Client: An arginine on one of the target's helices sits among several loops of my starting nanobody. The target is a YgiT-type zinc finger protein: MIFRASCPECRTSSELSADALRLAIGGSHRTTFYSFTCPDCGSSVRKPAGDRIVELLTDGGVRTMRLHTG

The nanobody is: QVQLVESGGRLVQTGGSLRLSCAASGDIFGIEFMGWFRQAPGKEREFVAAITRDGVLSYYADSVAGRFTISRDNAKNTVALQMNSLKPEDTAIYYCAALLSRRGEPPQDYWGQGTQVTVSS

Consultant: That is target R52, and nearby the nanobody's CDR2 pairs with the strand from I2 to S6. All structures and binding effects here are computed, not measured. Numbering is sequential along each chain. Mutations are always in the nanobody, and the residues they touch are the target's. Each mutant is compared with the parent sequence, the best so far.

Client: In CDR2, D54 grazes Y34 and K47, while L57 rests on F3, L21 and Y34. Is predicted binding lost with D54Q/L57H?

Consultant: Yes, it declines sharply, with no reliable pose. Polar histidine may suit that hydrophobic patch poorly.

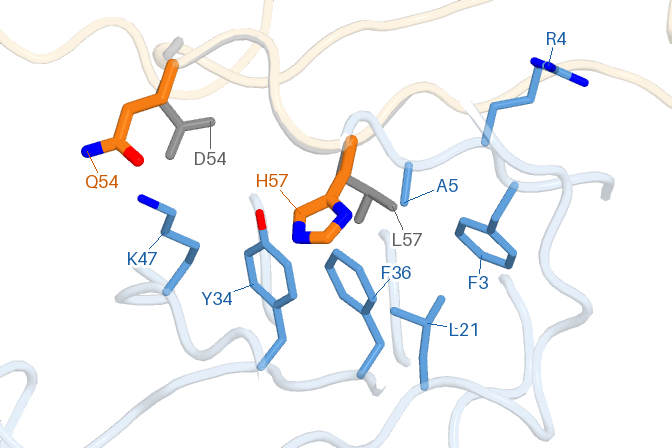
D54Q/L57H laid onto the parent's pose near target F3, L21, Y34 and K47, with old side chains gray, new ones orange and target residues blue. These views use one predicted model apiece and draw its polar contacts as dashes; the text counts only contacts that most of the models share.

Client: V56 pairs backbones with S6 and touches F36 and K47; L100 in CDR3 brushes R52. Summarise the predicted consequence of V56K/L100P.

Consultant: Greatly reduced binding, and no dependable placement. Lysine may repel K47, or proline may distort CDR3.

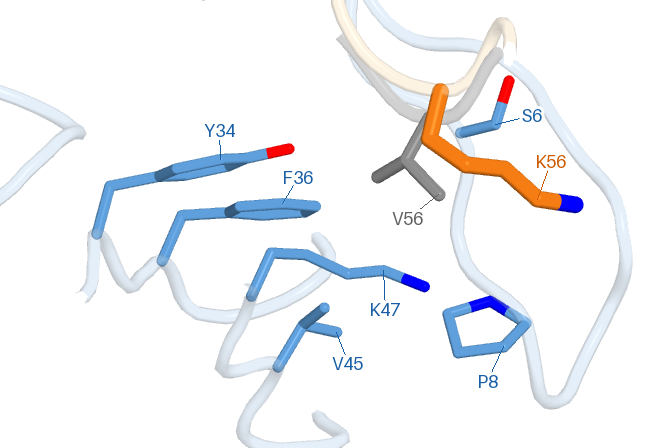
V56K near target S6, F36 and K47.

Client: L99 also lies against R52. Is the computed effect of L99A/L100A positive, negative or null?

Consultant: Strongly positive, so this becomes the parent sequence. A99 keeps the contact, the backbones of A100 and Q108 hydrogen-bond to R52, and S101 joins them, though E32 loses its bond to G50. Smaller side chains probably let the loop close around the arginine.

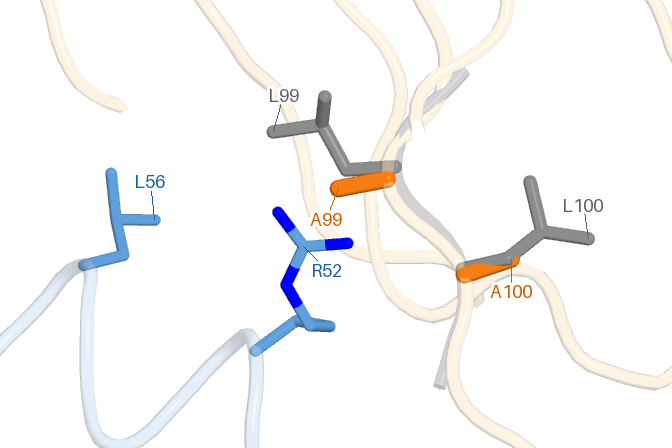
L99A/L100A beside target R52 and L56.

Client: E32 in CDR1 hydrogen-bonds to the backbone of D51, R52 and I53, and S101 touches R52. How does E32L/S101Y affect modelled recognition?

Consultant: It suffers badly, with no credible pose. Glutamate likely caps the helix's exposed backbone amides, which leucine cannot do.

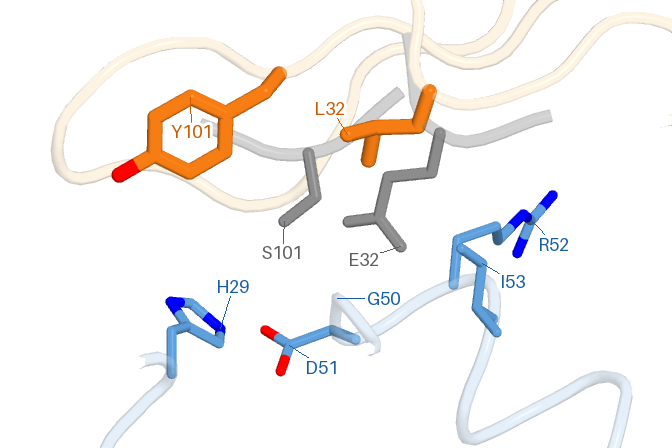
E32L/S101Y near target G50, D51, R52 and I53.

Client: S58 bonds to R4's backbone in the strand pairing. Does E32L/S58Y leave predicted binding intact?

Consultant: No, it impairs it severely, and the pose is uncertain. The shared E32L is suspect, but tyrosine could also crowd the strands.

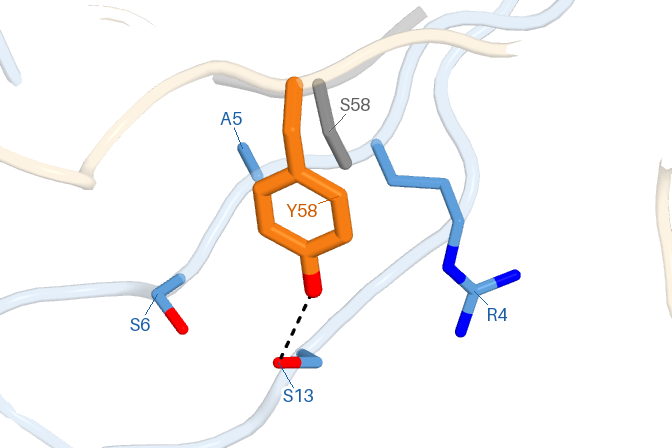
S58Y near target R4, A5 and S6.

Client: P107 in CDR3 leans on R52. Is S58T/P107A predicted to be the better binder?

Consultant: No, much worse. T58 keeps the bonds to R4 and A107 still touches R52, so the contacts don't explain it.

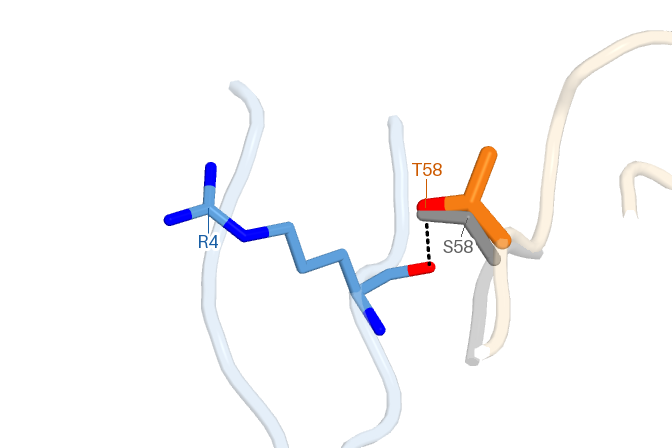
S58T beside target R4.

Client: Y59 in CDR2 covers M1, F3, L56 and G60. Is predicted binding lost with Y59T/P107A?

Consultant: No, it's gained, and both mutations carry forward. T59 gives up G60 but bonds to I2's backbone, and D54 forms a salt bridge with K47, while S58 loses a bond to R4. Threonine may fit the strand better. Since P107A appears in both mutants, S58T looks the likelier cause of the previous drop.

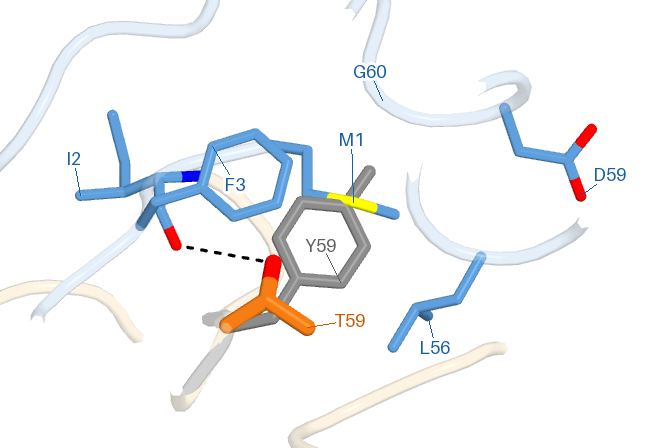
Y59T near target M1, I2, F3 and L56.

Client: L57, S58 and T59 line the target's strand, and A99 meets R52. Summarise the prediction for L57I/S58V/T59Y/A99D.

Consultant: Much weaker binding, without a trustworthy pose. Branching at 58 may again hurt, but no mutation is isolated.

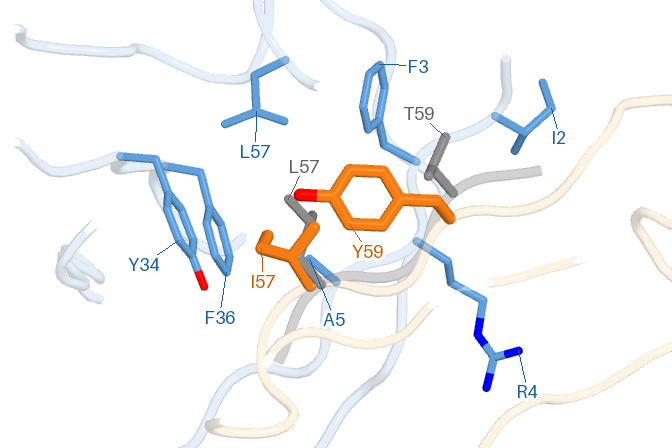
L57I and T59Y near target I2, F3, Y34 and F36.

Client: E32 bonds to the helix, F33 touches R52, I53 and L56, D54 pairs with K47, and V56 contacts F36. Is E32V/F33W/D54F/V56D computed as positive, negative or null?

Consultant: Strongly negative. D56 gains a salt bridge with K47 and W33 a bond to R52's backbone, but the helix cap and F36 contact vanish, and F54 finds no steady partner. The losses apparently outweigh the gains.

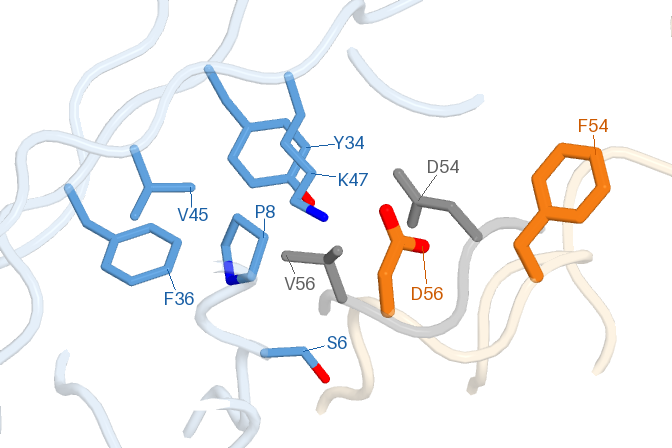
V56D and D54F near target Y34, F36 and K47.

Client: F33 sits on the helix and T59 bonds to I2. Help me understand what F33Y/T59Y does to predicted recognition.

Consultant: It suffers greatly. Y33 misses I53, Y59 regains G60 but drops the I2 bond, and S101 and Q108 release R52. Restoring the ring at 59 may be the cost.

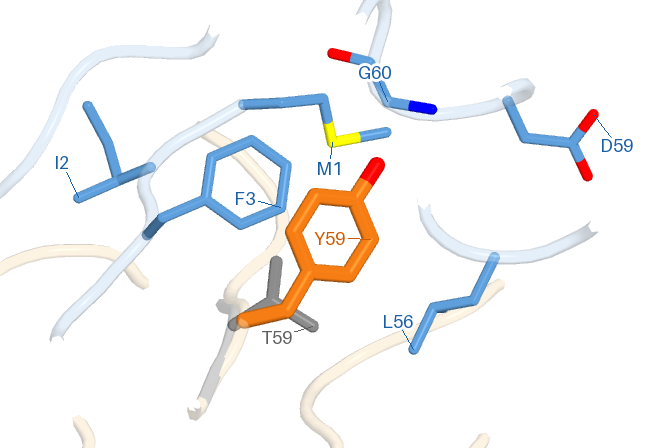
T59Y near target I2, F3, L56 and G60.

Client: In CDR2, T52 skims Y34 and I53, R53 has no steady partner, and L57 touches F3, L21 and Y34. Does F33Y/T52V/R53S/L57I leave modelled binding intact?

Consultant: Yes, and it improves it, giving a new parent sequence. V52 settles against I53, and I57 trades F3 for A5 and F36. Y33 again misses I53, and S53 stays free. V56 reaches P8, while D54 exchanges its salt bridge for a hydrogen bond to Y34. Snugger hydrophobic packing plausibly helps, and F33Y and L57I are evidently tolerable here.

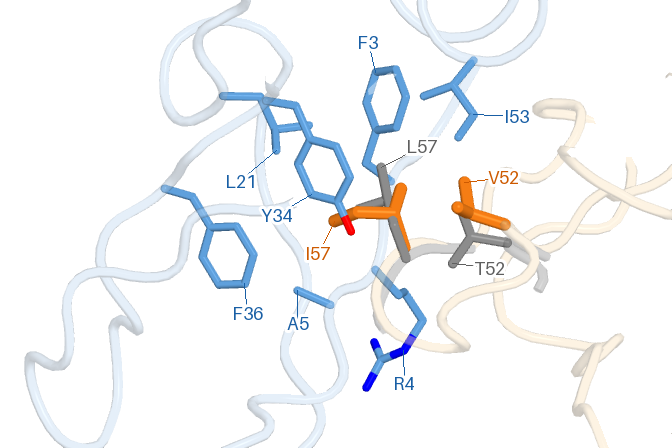
L57I and T52V near target A5, L21, Y34, F36 and I53.

Client: With D54 bonded to Y34 and I57 in that hydrophobic patch, is D54S/I57Y predicted to be better?

Consultant: No, far worse, with no convincing pose. Tyrosine may be too large, and serine too short to reach Y34.

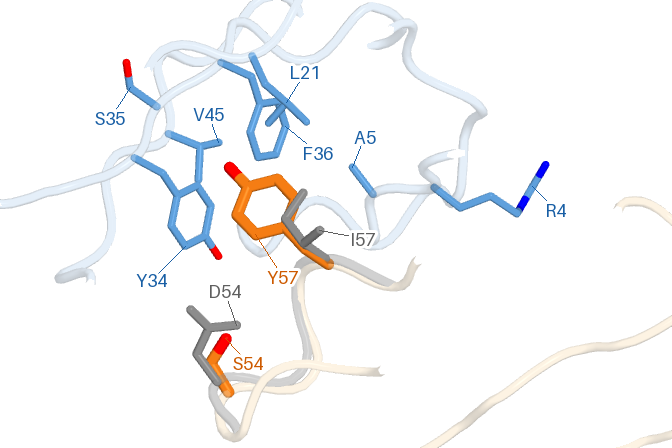
D54S/I57Y laid onto the parent's pose near target L21, Y34 and F36.

Client: V52 touches I53, and A107 touches R52. Is predicted binding lost with V52L/A107V?

Consultant: No, it's preserved, and the parent stays. L52 adds Y34 and V107 keeps R52, but nanobody A50 leaves target L56, perhaps an even trade.

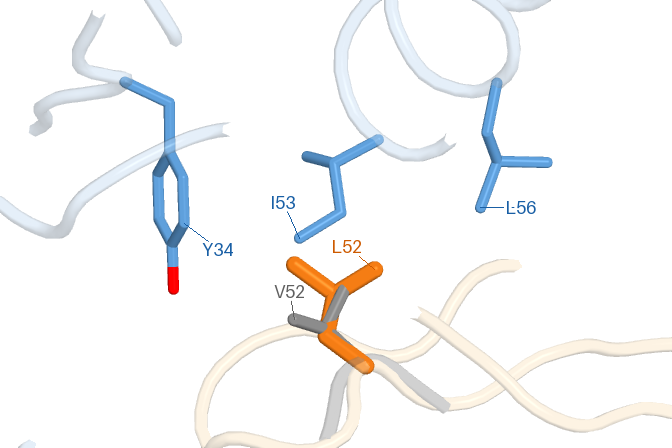
V52L near target Y34, I53 and L56.

Client: D54 holds Y34, and S58 pairs with R4. Summarise the expected consequence of D54F/S58G.

Consultant: Greatly reduced binding. G58 still pairs and S53 picks up Y34, but F54 has no lasting contact, and packing against P8, L21 and L56 slips. Glycine may loosen the strand.

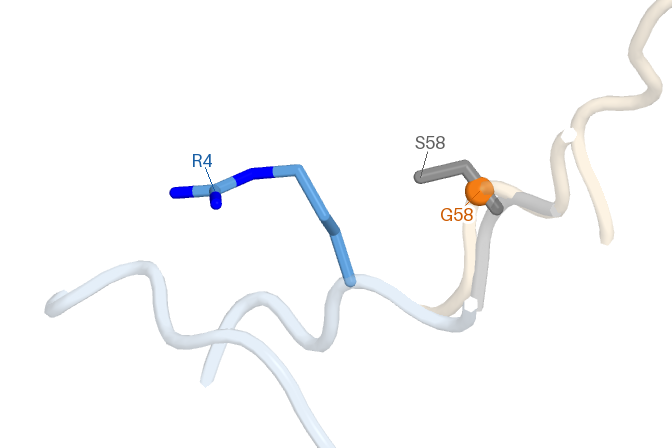
S58G beside target R4.

Client: Besides D54's bond, V56 touches P8, F36 and K47, I57 fills its patch, and T59 meets M1, F3 and L56. Is D54Y/V56T/I57L/T59W predicted positive, negative or null?

Consultant: Strongly negative. Y54 is unengaged, T56 loses P8 and F36, L57 swaps A5 and F36 for F3, and W59 gains no partner. Uncovering F36 may contribute.

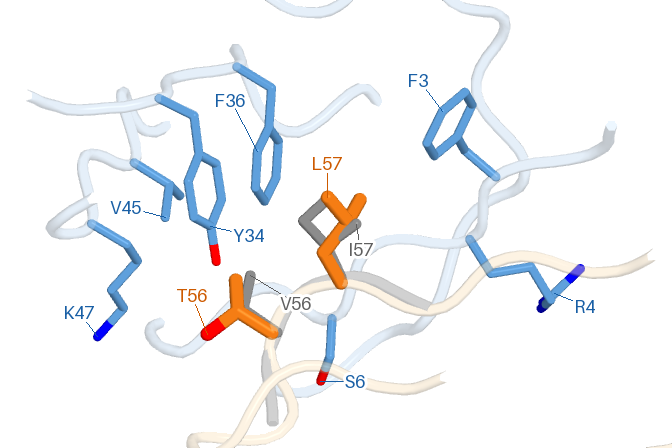
V56T and I57L near target F3, Y34, F36 and K47.

Client: A50 in CDR2 touches L56; in CDR3, A100 and S101 hold R52, while R103 is free. How does modelled recognition fare with A50G/A100D/S101E/R103K?

Consultant: It suffers heavily. E101 forms a salt bridge with R52 and bonds to the D51 and R52 backbone, but E32 loses those backbone bonds. Nanobody G50 and D100 disengage, and K103 only grazes H29. The glutamates may compete for one helix end.

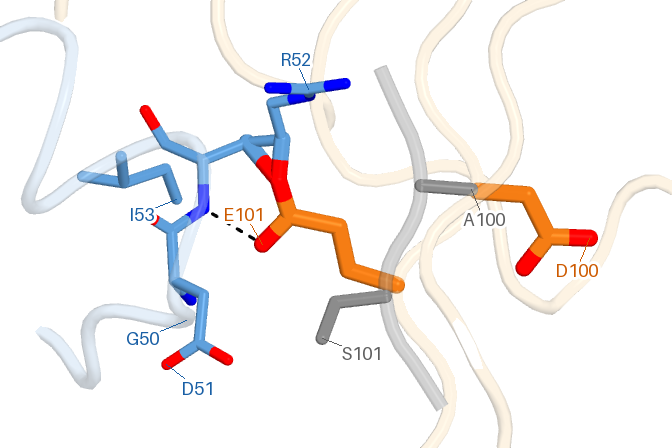
S101E and A100D near target D51, R52 and I53.

Client: V52 touches I53, S58 pairs with R4, A99 meets R52, and R103 is free. Does V52W/S58I/A99S/R103S leave predicted binding intact?

Consultant: No, it impairs it severely, leaving no reliable pose. Bulk at 52 or 58 could obstruct docking.

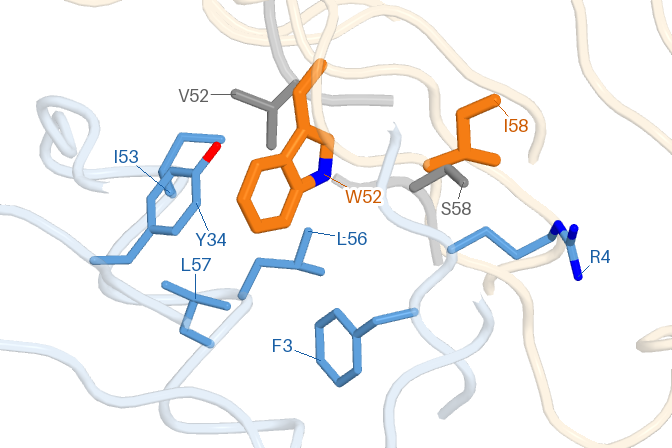
V52W and S58I near target R4, Y34 and I53.

Client: Which design is best overall, and what does this target want?

Consultant: The one carrying F33Y/T52V/R53S/L57I/Y59T/L99A/L100A/P107A, with a confidently modelled interface and far better predicted binding than the start: QVQLVESGGRLVQTGGSLRLSCAASGDIFGIEYMGWFRQAPGKEREFVAAIVSDGVISTYADSVAGRFTISRDNAKNTVALQMNSLKPEDTAIYYCAAAASRRGEPAQDYWGQGTQVTVSS

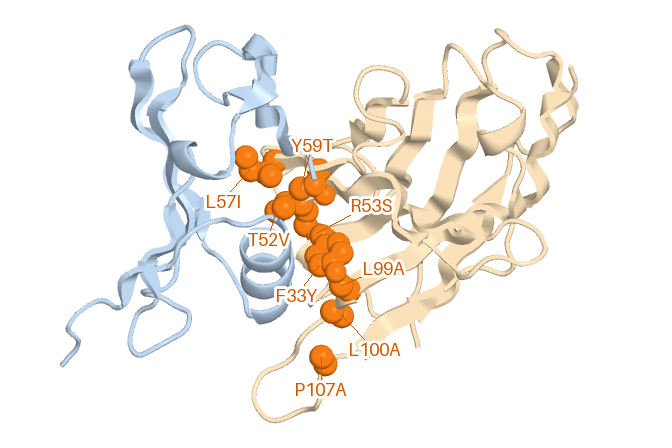
The final complex, target pale blue and nanobody pale orange, with side chains changed from the start as orange spheres.

The predictions favor backbone pairing of nanobody residues 56, 58 and 60 with target S6, R4 and I2, using serine at 58 and compact threonine at 59. The hydrophobic surface around target L21, Y34 and F36 suits valine at 56 and isoleucine at 57, with D54 bonding to Y34. On the helix, they favor E32 as a cap, an aromatic at 33, valine or leucine at 52, and alanines at 99 and 100, so that CDR3 surrounds target R52 while D109 supplies a salt bridge.

Avoid replacing E32, D54, V56 or S58, putting rings at 57, restoring one at 59, or adding acids at 99 to 101. These mutations always came in combination, so the blame on any one remains an inference.